User: The target is CsoR, a bacterial copper-sensing transcriptional repressor. Which site does this minibinder cover?

Target sequence: MEVRMEKQETEDRDFFDAESAEGDISPESCCGPRRKKRSEEEQRALLLRLKRVEGQIRGIERMVERDAYCPDILVQVSAATSALNSFNKSLLSCHIHSCVAEDIREGKDEAIDELCALLQRLMR

Starting binder: NRMQRRLLRELGKMRQEQIDELEALEAAGDPSLAAEIAKTRENIETLEDVIRILSEHFAEYNRANAQ

This is the structural model for those sequences.
């Protein structure tokens, strides 16, 4: 079974890993030049969801290493994908409660277009 | 308010487009489309959640500001 979760090895690793994780990325970079300060509880909940996904990915790695039956691996990949989708919904909820509501209150029409574009990206 | 209604209208249109797509996929009766069907259902759920959250937020905001 040679299907990898990231697929093509070298190019995908460069595309996937290096830029998003490198330490030169400034916390204040960004889309919409601002940062939302989350409550410590919100931050902890988001990180806990990611920690679960991290564990799921490690489990999948072990299954690949021991040549587990491909359909069994795909079931676990599906579970990890669902967990990431749940994380996406939680993060989106936080964004809506903080940034979108404020921008709409201030009459910023681009907030509507920005949210719709984000949603279309998440739905692909 | 008008901005709030515009946003909810745009989201409702996106939701309806996904519903129409789901109906077309299901009407094809093709088992090979199962993954596309599942994704489209997930998209509808996401849009419904977003609409609900925004509607609740707008109602709360409007009450707090009274204008």
């Amino acid at each position: 079974m040679e299907v990898r979760m990231e697929k093509q090895e070298t190019e995908d690793r460069d595309f996937f890993d290096a830029e998003s994780a490198e330490g030169d990325i400034s916390p204040e970079s960004c889309c919409g030049p601002r940062r939302k300060k989350r409550s410590e509880e919100e931050q902890r909940a988001l990180l806990l969801r990611l920690k679960r996904v991290e564990g799921q990915i490690r489990g999948i790695e072990r299954m690949v290493e021991r040549d587990a039956y491909c359909p069994d691996i795909l079931v676990q990949v599906s579970a990890a994908t669902s967990a990431l989708n749940s994380f996406n919904k939680s993060l989106l909820s936080c964004h809506i409660h903080s940034c979108v509501a404020e921008d709409i209150r201030e009459g910023k029409d681009e907030a509507i277009d920005e949210l719709c574009a984000l949603l279309q990206r998440l739905m692909r | 308010n008008r901005m709030q209604r515009r946003l909810l209208r745009e989201l409702g249109k996106m939701r309806q487009e996904q519903i129409d797509e789901l109906e077309a996929l299901e009407a094809a009766g093709d088992p090979s489309l199962a993954a596309e069907i599942a994704k489209t259902r997930e998209n509808i759920e996401t849009l419904e959640d977003v609409i609900r959250i925004l509607s609740e937020h707008f109602a709360e905001y409007n009450r707090a500001n009274a204008q």

Model: It covers the mostly helical C-terminal region, from Asn85 to Arg124; any lower residue number here belongs to the binder. The binder's first helix lays Met3, Leu7 and Met14 along a target surface that includes Ile104, Ile112 and Cys116. Its second helix sets Val50 against Leu92, Ile96 and Leu119, while Lys39 and Asn43 hydrogen-bond to the backbone of the target's tail. All structures and binding effects here are computed, not measured.

User: What does Ile53Leu do in the second helix?

Model: Computed binding stays about level. Isoleucine rests against the target's Ser93 and His97, while leucine, equally greasy but differently branched, keeps only Ser93. The starting design remains the template, meaning the best design so far, on which each variant is built.

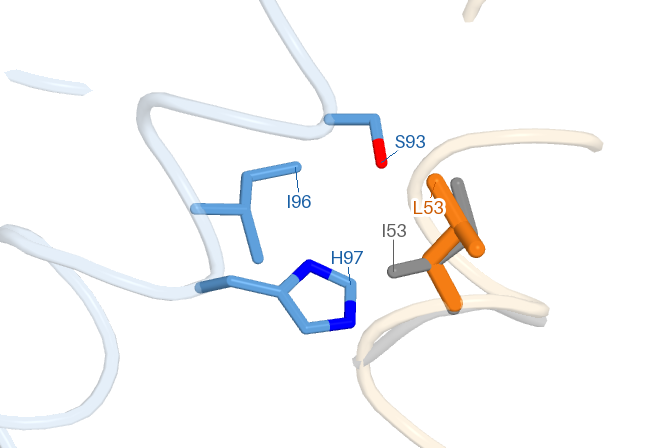
Ile53Leu near Ser93, Ile96 and His97, with the old side chain gray, the new one orange and target residues blue. Throughout, dashed lines are the polar contacts of just the one model drawn; only those that persist from model to model count as bonds in the text.

User: What about Glu23Arg/Leu25Met/Tyr61Trp?

Model: There is no real change in computed binding, so the template stays. Positions 23 and 25, in the first helix, have no lasting contact with the target before or after. In the second helix, Trp61 leans on the target's Arg105 as tyrosine does, with no evident benefit from the larger ring.

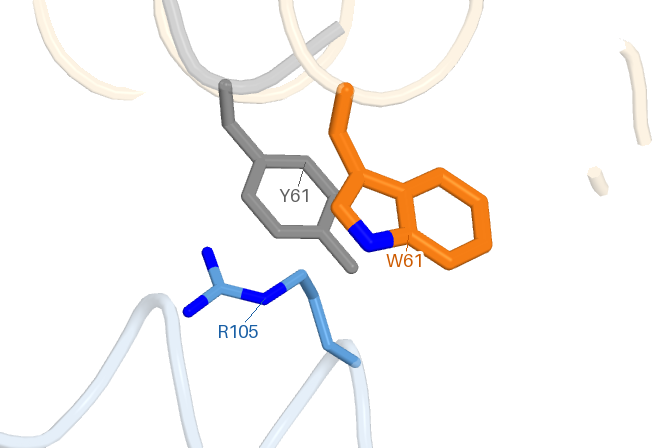
Tyr61Trp beside the target's Arg105.

User: How does Met3Trp/Lys39Trp/Thr46Tyr fare?

Model: Computed binding goes down, and the variant is dropped. Trp3 trades methionine's contacts with the target's Ile104, Gly107 and Asp109 for Ile112. Trp39 moves the backbone hydrogen bond from Leu122 to Met123, and Tyr46 presses on Lys89 and Leu119, which threonine only grazes. The binder's Leu7 also leaves Ile104, and Glu42 loses its hydrogen bond to Asn85. The bulky rings may together disturb how the helices sit.

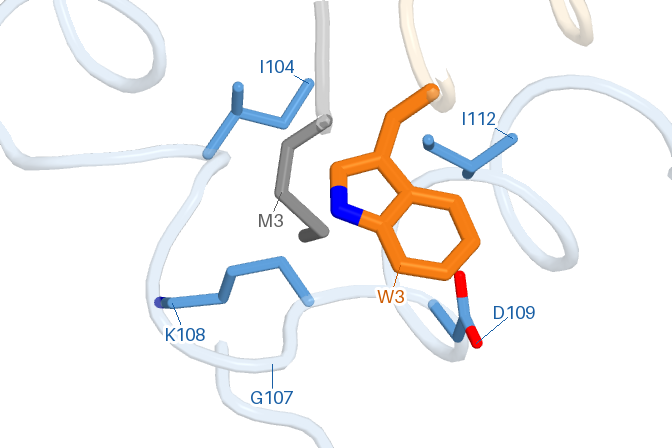
Met3Trp with the target's Ile104, Gly107, Lys108, Asp109 and Ile112.

User: And Lys39Glu/Thr46Glu/Asp49Phe, all in the second helix?

Model: This variant sends computed binding down and is set aside. Glu39 touches the target's Arg124 but gives up lysine's hold on Leu122 and Met123. Position 46 remains marginal, and Phe49 settles on Ser93, whereas aspartate only brushes Lys89. The binder's Glu42 and Asn43 lose their hydrogen bonds to Asn85 and Met123. Glutamate cannot donate a hydrogen bond as lysine does, which may contribute.

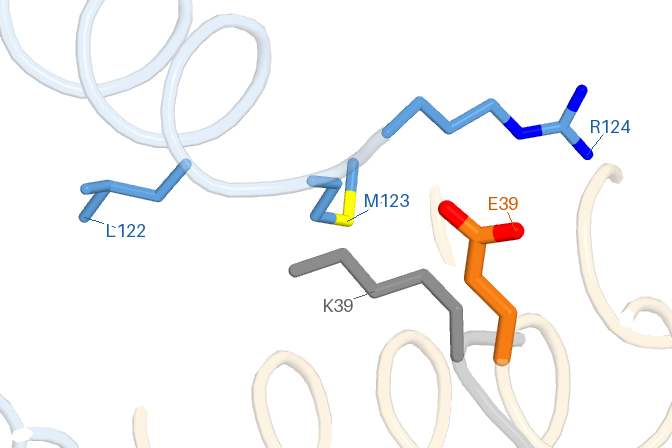
Lys39Glu beside the target's Leu122, Met123 and Arg124.

User: What happens with His57Ile?

Model: Computed binding goes up, and this becomes the template. Late in the second helix, histidine lies against the target's Ala101, while isoleucine lies against His97. The binder's Met3 also gains contact with Lys108. A branched, nonpolar side chain plausibly fits this stretch of target helix better than a polar ring.

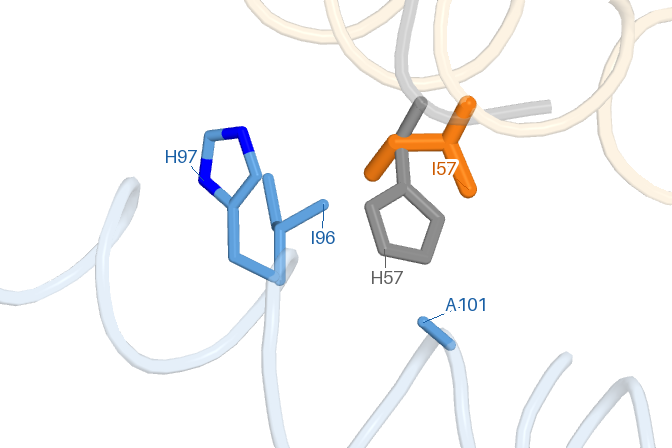
His57Ile among the target's Ile96, His97 and Ala101.

User: What does Ile53Gln do, one turn away?

Model: It takes computed binding up, so Gln53 joins the template. With Ile57 present, Ile53 only skims the target's Ser93, Ile96 and His97. Glutamine hydrogen-bonds to Ser93 and His97 and also rests against the histidine. Its amide appears to suit this polar spot beside the hydrophobic surface.

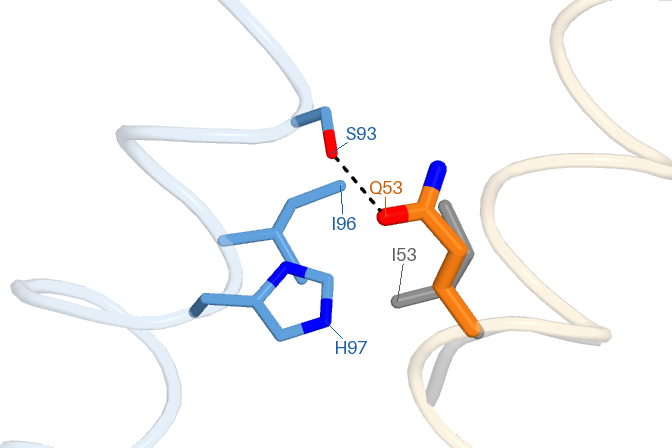
Ile53Gln with the target's Ser93, Ile96 and His97.

User: How about Glu10Lys in the first helix?

Model: Computed binding holds steady, and the template keeps Glu10. Glutamate hardly reaches the target's Ile112 and Cys116, whereas lysine contacts Cys116 and forms a salt bridge with Asp113. However, the binder's Arg6 loses its own bridge to Asp113, and Met14 loses Leu119, so gains and losses may cancel.

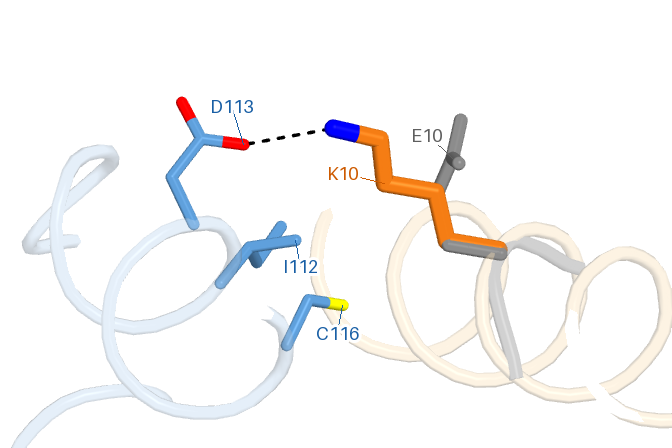
Glu10Lys near the target's Ile112, Asp113 and Cys116.

User: What comes of Gln53Arg?

Model: Computed binding goes down, so glutamine stays. Arginine keeps the hydrogen bond to the target's Ser93 but neither bonds to His97 nor rests on it. The longer, positive side chain probably fits this spot poorly, and a new salt bridge from the binder's Glu42 to Lys89 does not make up the difference.

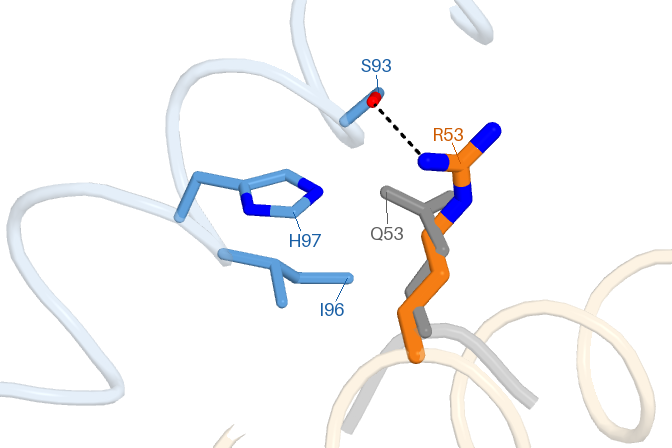
Gln53Arg with the target's Ser93, Ile96 and His97.

User: And Met14Trp, in the first helix?

Model: Computed binding goes down sharply, and Met14 is retained. Tryptophan keeps methionine's contacts with the target's Cys116, Leu119 and Gln120 and adds Met123, while the binder's Gln53 gains packing against Ser93. These contacts do not explain the drop. Possibly the rigid ring is too bulky for a space that suits flexible methionine.

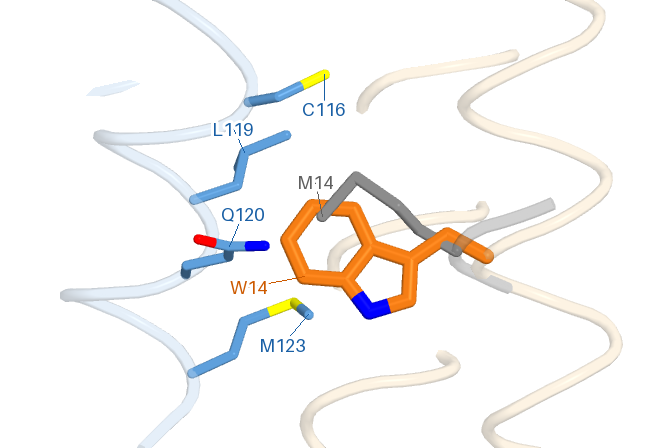
Met14Trp among the target's Cys116, Leu119, Gln120 and Met123.

User: What does Met3Leu/Glu10Arg/Tyr61Met do?

Model: With these edits computed binding goes up, and all three enter the template. Leu3 covers the same target residues as methionine: Ile104, Ile112 and the loop from Gly107 to Asp109. Met61 takes over tyrosine's contact with Arg105. Arg10 lies firmly along Ile112 and Cys116, which glutamate only grazes, and bridges to Asp113. Meanwhile, the binder's Arg6 loses Asp113, Met14 loses Leu119, and Gln18 loses Met123. Arginine's length and charge make it a plausible contributor, but no variant isolates it.

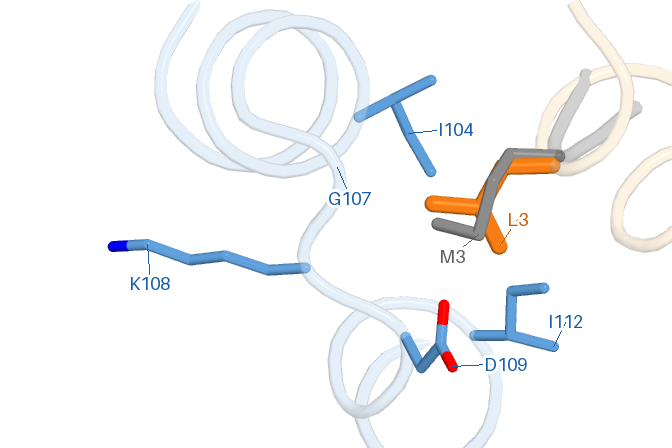
Met3Leu with the target's Ile104, Gly107, Lys108, Asp109 and Ile112.

User: What about Leu11Met?

Model: It leaves computed binding about where it is and is not kept. From the first helix, methionine reaches the target's Leu119, which leucine only brushes, but the binder's Val50 loses Leu92. One hydrophobic contact seems to replace another.

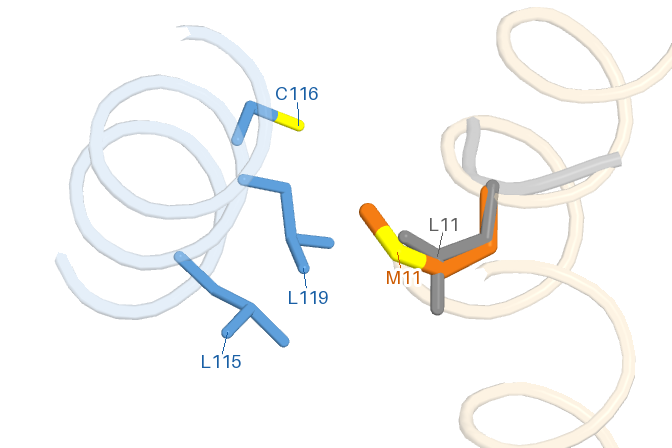
Leu11Met near the target's Leu115, Cys116 and Leu119.

User: And Arg41Lys?

Model: Computed binding is essentially unchanged, and the template stays. This second-helix edit preserves the positive charge, and neither side chain has a stable contact with the target.

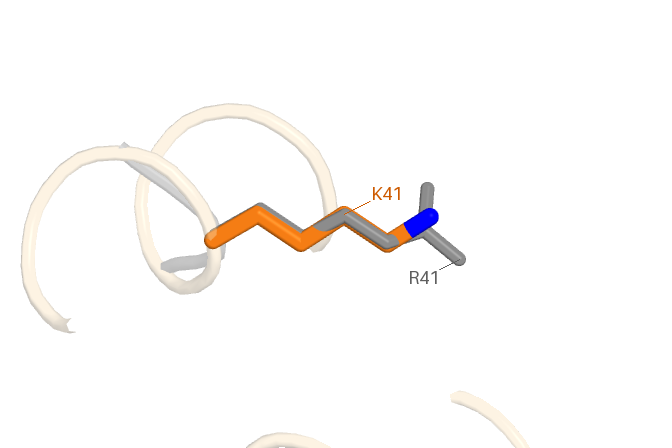
Arg41Lys, with no target residue close enough to be drawn.

User: How does Lys39Val/Asn43Ile/Phe58Ile fare?

Model: It brings computed binding down and is discarded. Val39 lets go of the target's tail, and Ile43 touches Met123 without asparagine's backbone hydrogen bond. Ile58 loses phenylalanine's contact with Ile104. The binder's Met61 picks up Ile104, but Leu3 loses it, and Leu7 loses Leu115. Nonpolar side chains cannot replace the hydrogen bonds to the tail, a likely cost, though lost packing could matter too.

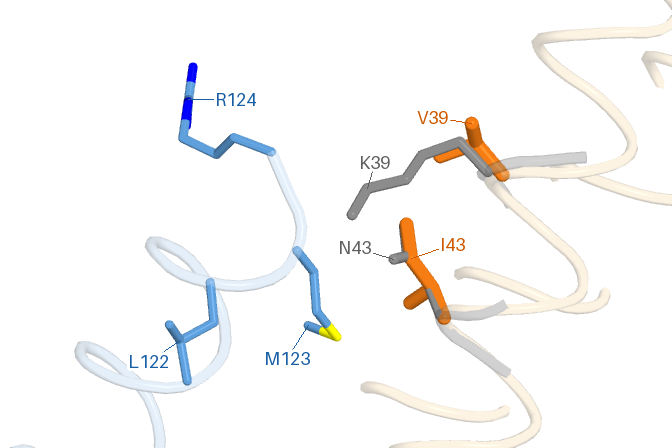
Asn43Ile and Lys39Val beside the target's Leu122, Met123 and Arg124.

User: What happens with Leu3Pro/Arg6Lys/Lys39His?

Model: Computed binding goes down, leaving the template as it is. Proline keeps only faint contact with the target's Ile104, Asp109 and Ile112, in the patch that leucine covers. Lys6 rests on Ile112 as arginine does. His39 shifts the backbone hydrogen bond from Leu122 to Met123, and its packing from Met123 to Arg124. The uncovered patch, the altered grip on the tail, or both could be responsible.

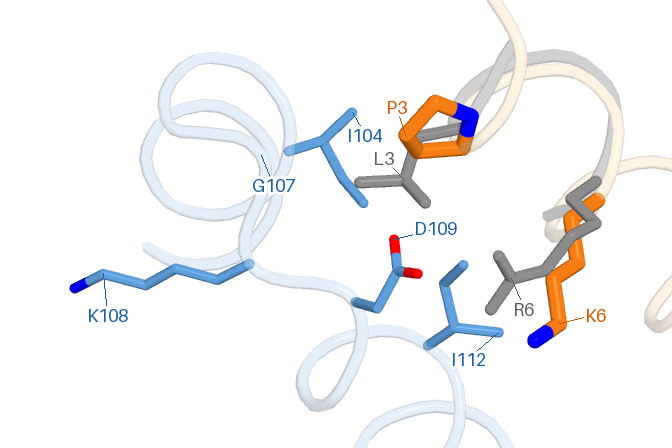
Leu3Pro and Arg6Lys with the target's Ile104, Gly107, Lys108, Asp109 and Ile112.

User: What about Arg6Lys/Glu42Asp/Thr46Ser?

Model: Computed binding stays level, so none is adopted. Lys6 keeps the target's Ile112 and adds a salt bridge to Asp109. Asp42 bridges to Lys89, whereas glutamate only grazes Asn85, and position 46 remains peripheral. The binder's Gln18 regains Met123, but Val50 loses Leu92. Salt bridges compete with water, which may limit their value here. The result also suggests that Arg6Lys is not the main liability in the previous variant.

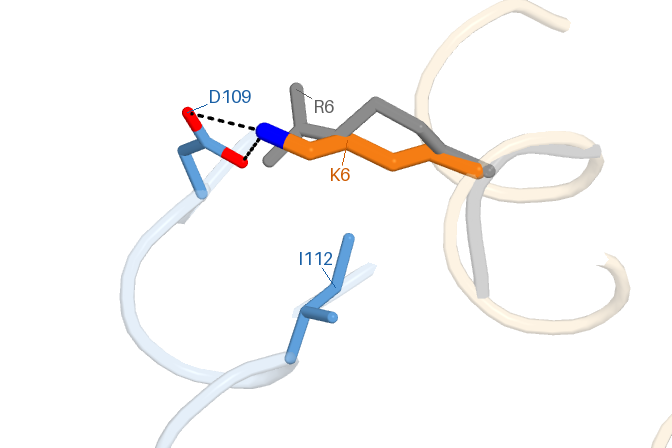
Arg6Lys beside the target's Asp109 and Ile112.

User: What does Gln53Glu do?

Model: Computed binding is about the same, and the template keeps glutamine. Glutamate loses the hydrogen bond to the target's His97 but still rests on that ring and bonds to Ser93. The binder's Glu45 also gains a salt bridge with Lys89. Either the His97 hydrogen bond is dispensable, it seems, or the new bridge offsets its loss.

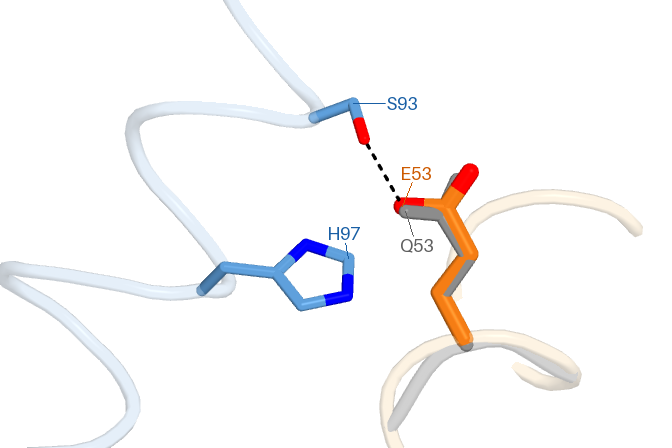
Gln53Glu with the target's Ser93 and His97.

User: Which design is best overall?

Model: It is the template carrying Met3Leu/Glu10Arg/Ile53Gln/His57Ile/Tyr61Met. Its computed binding is far above that of the starting design, and its interface is predicted with confidence.

Final binder: NRLQRRLLRRLGKMRQEQIDELEALEAAGDPSLAAEIAKTRENIETLEDVIRQLSEIFAEMNRANAQ

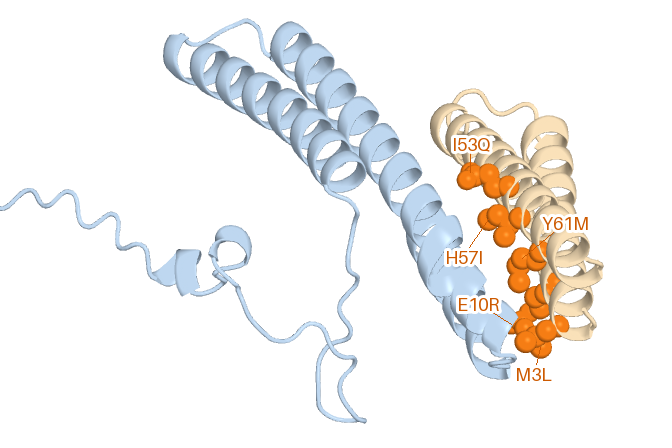
The final complex, with the target pale blue, the binder pale orange and the side chains that differ from the start as orange spheres.

User: What does this target want from a binder?

Model: The predictions favor a hydrophobic face with well-placed polar partners at its edges. On the binder's first helix, the medium-sized Leu3, Leu7 and Met14 cover the target from Ile104 to Gln120. Arg10 adds packing and a salt bridge to Asp113, though its benefit is seen only alongside other edits.

On the second helix, nonpolar Leu47, Val50, Leu54 and Phe58 meet the target's Met123, Leu92, Leu119, Ile96 and Ile104, and Met61 rests on Arg105. The clearest single-edit gains come from isoleucine at 57 and glutamine at 53, where the predictions favor a polar side chain that both bonds to Ser93 and lies against His97. They also favor keeping the hydrogen-bond donors Lys39 and Asn43 at the target's tail: every variant replacing Lys39 lowers computed binding, although each carries other edits.

The predictions argue against tryptophan at 14 above all, then arginine at 53 and, less certainly, tryptophan or proline at 3. An added salt bridge or a larger side chain does not reliably raise computed binding, especially when an existing contact is lost in exchange.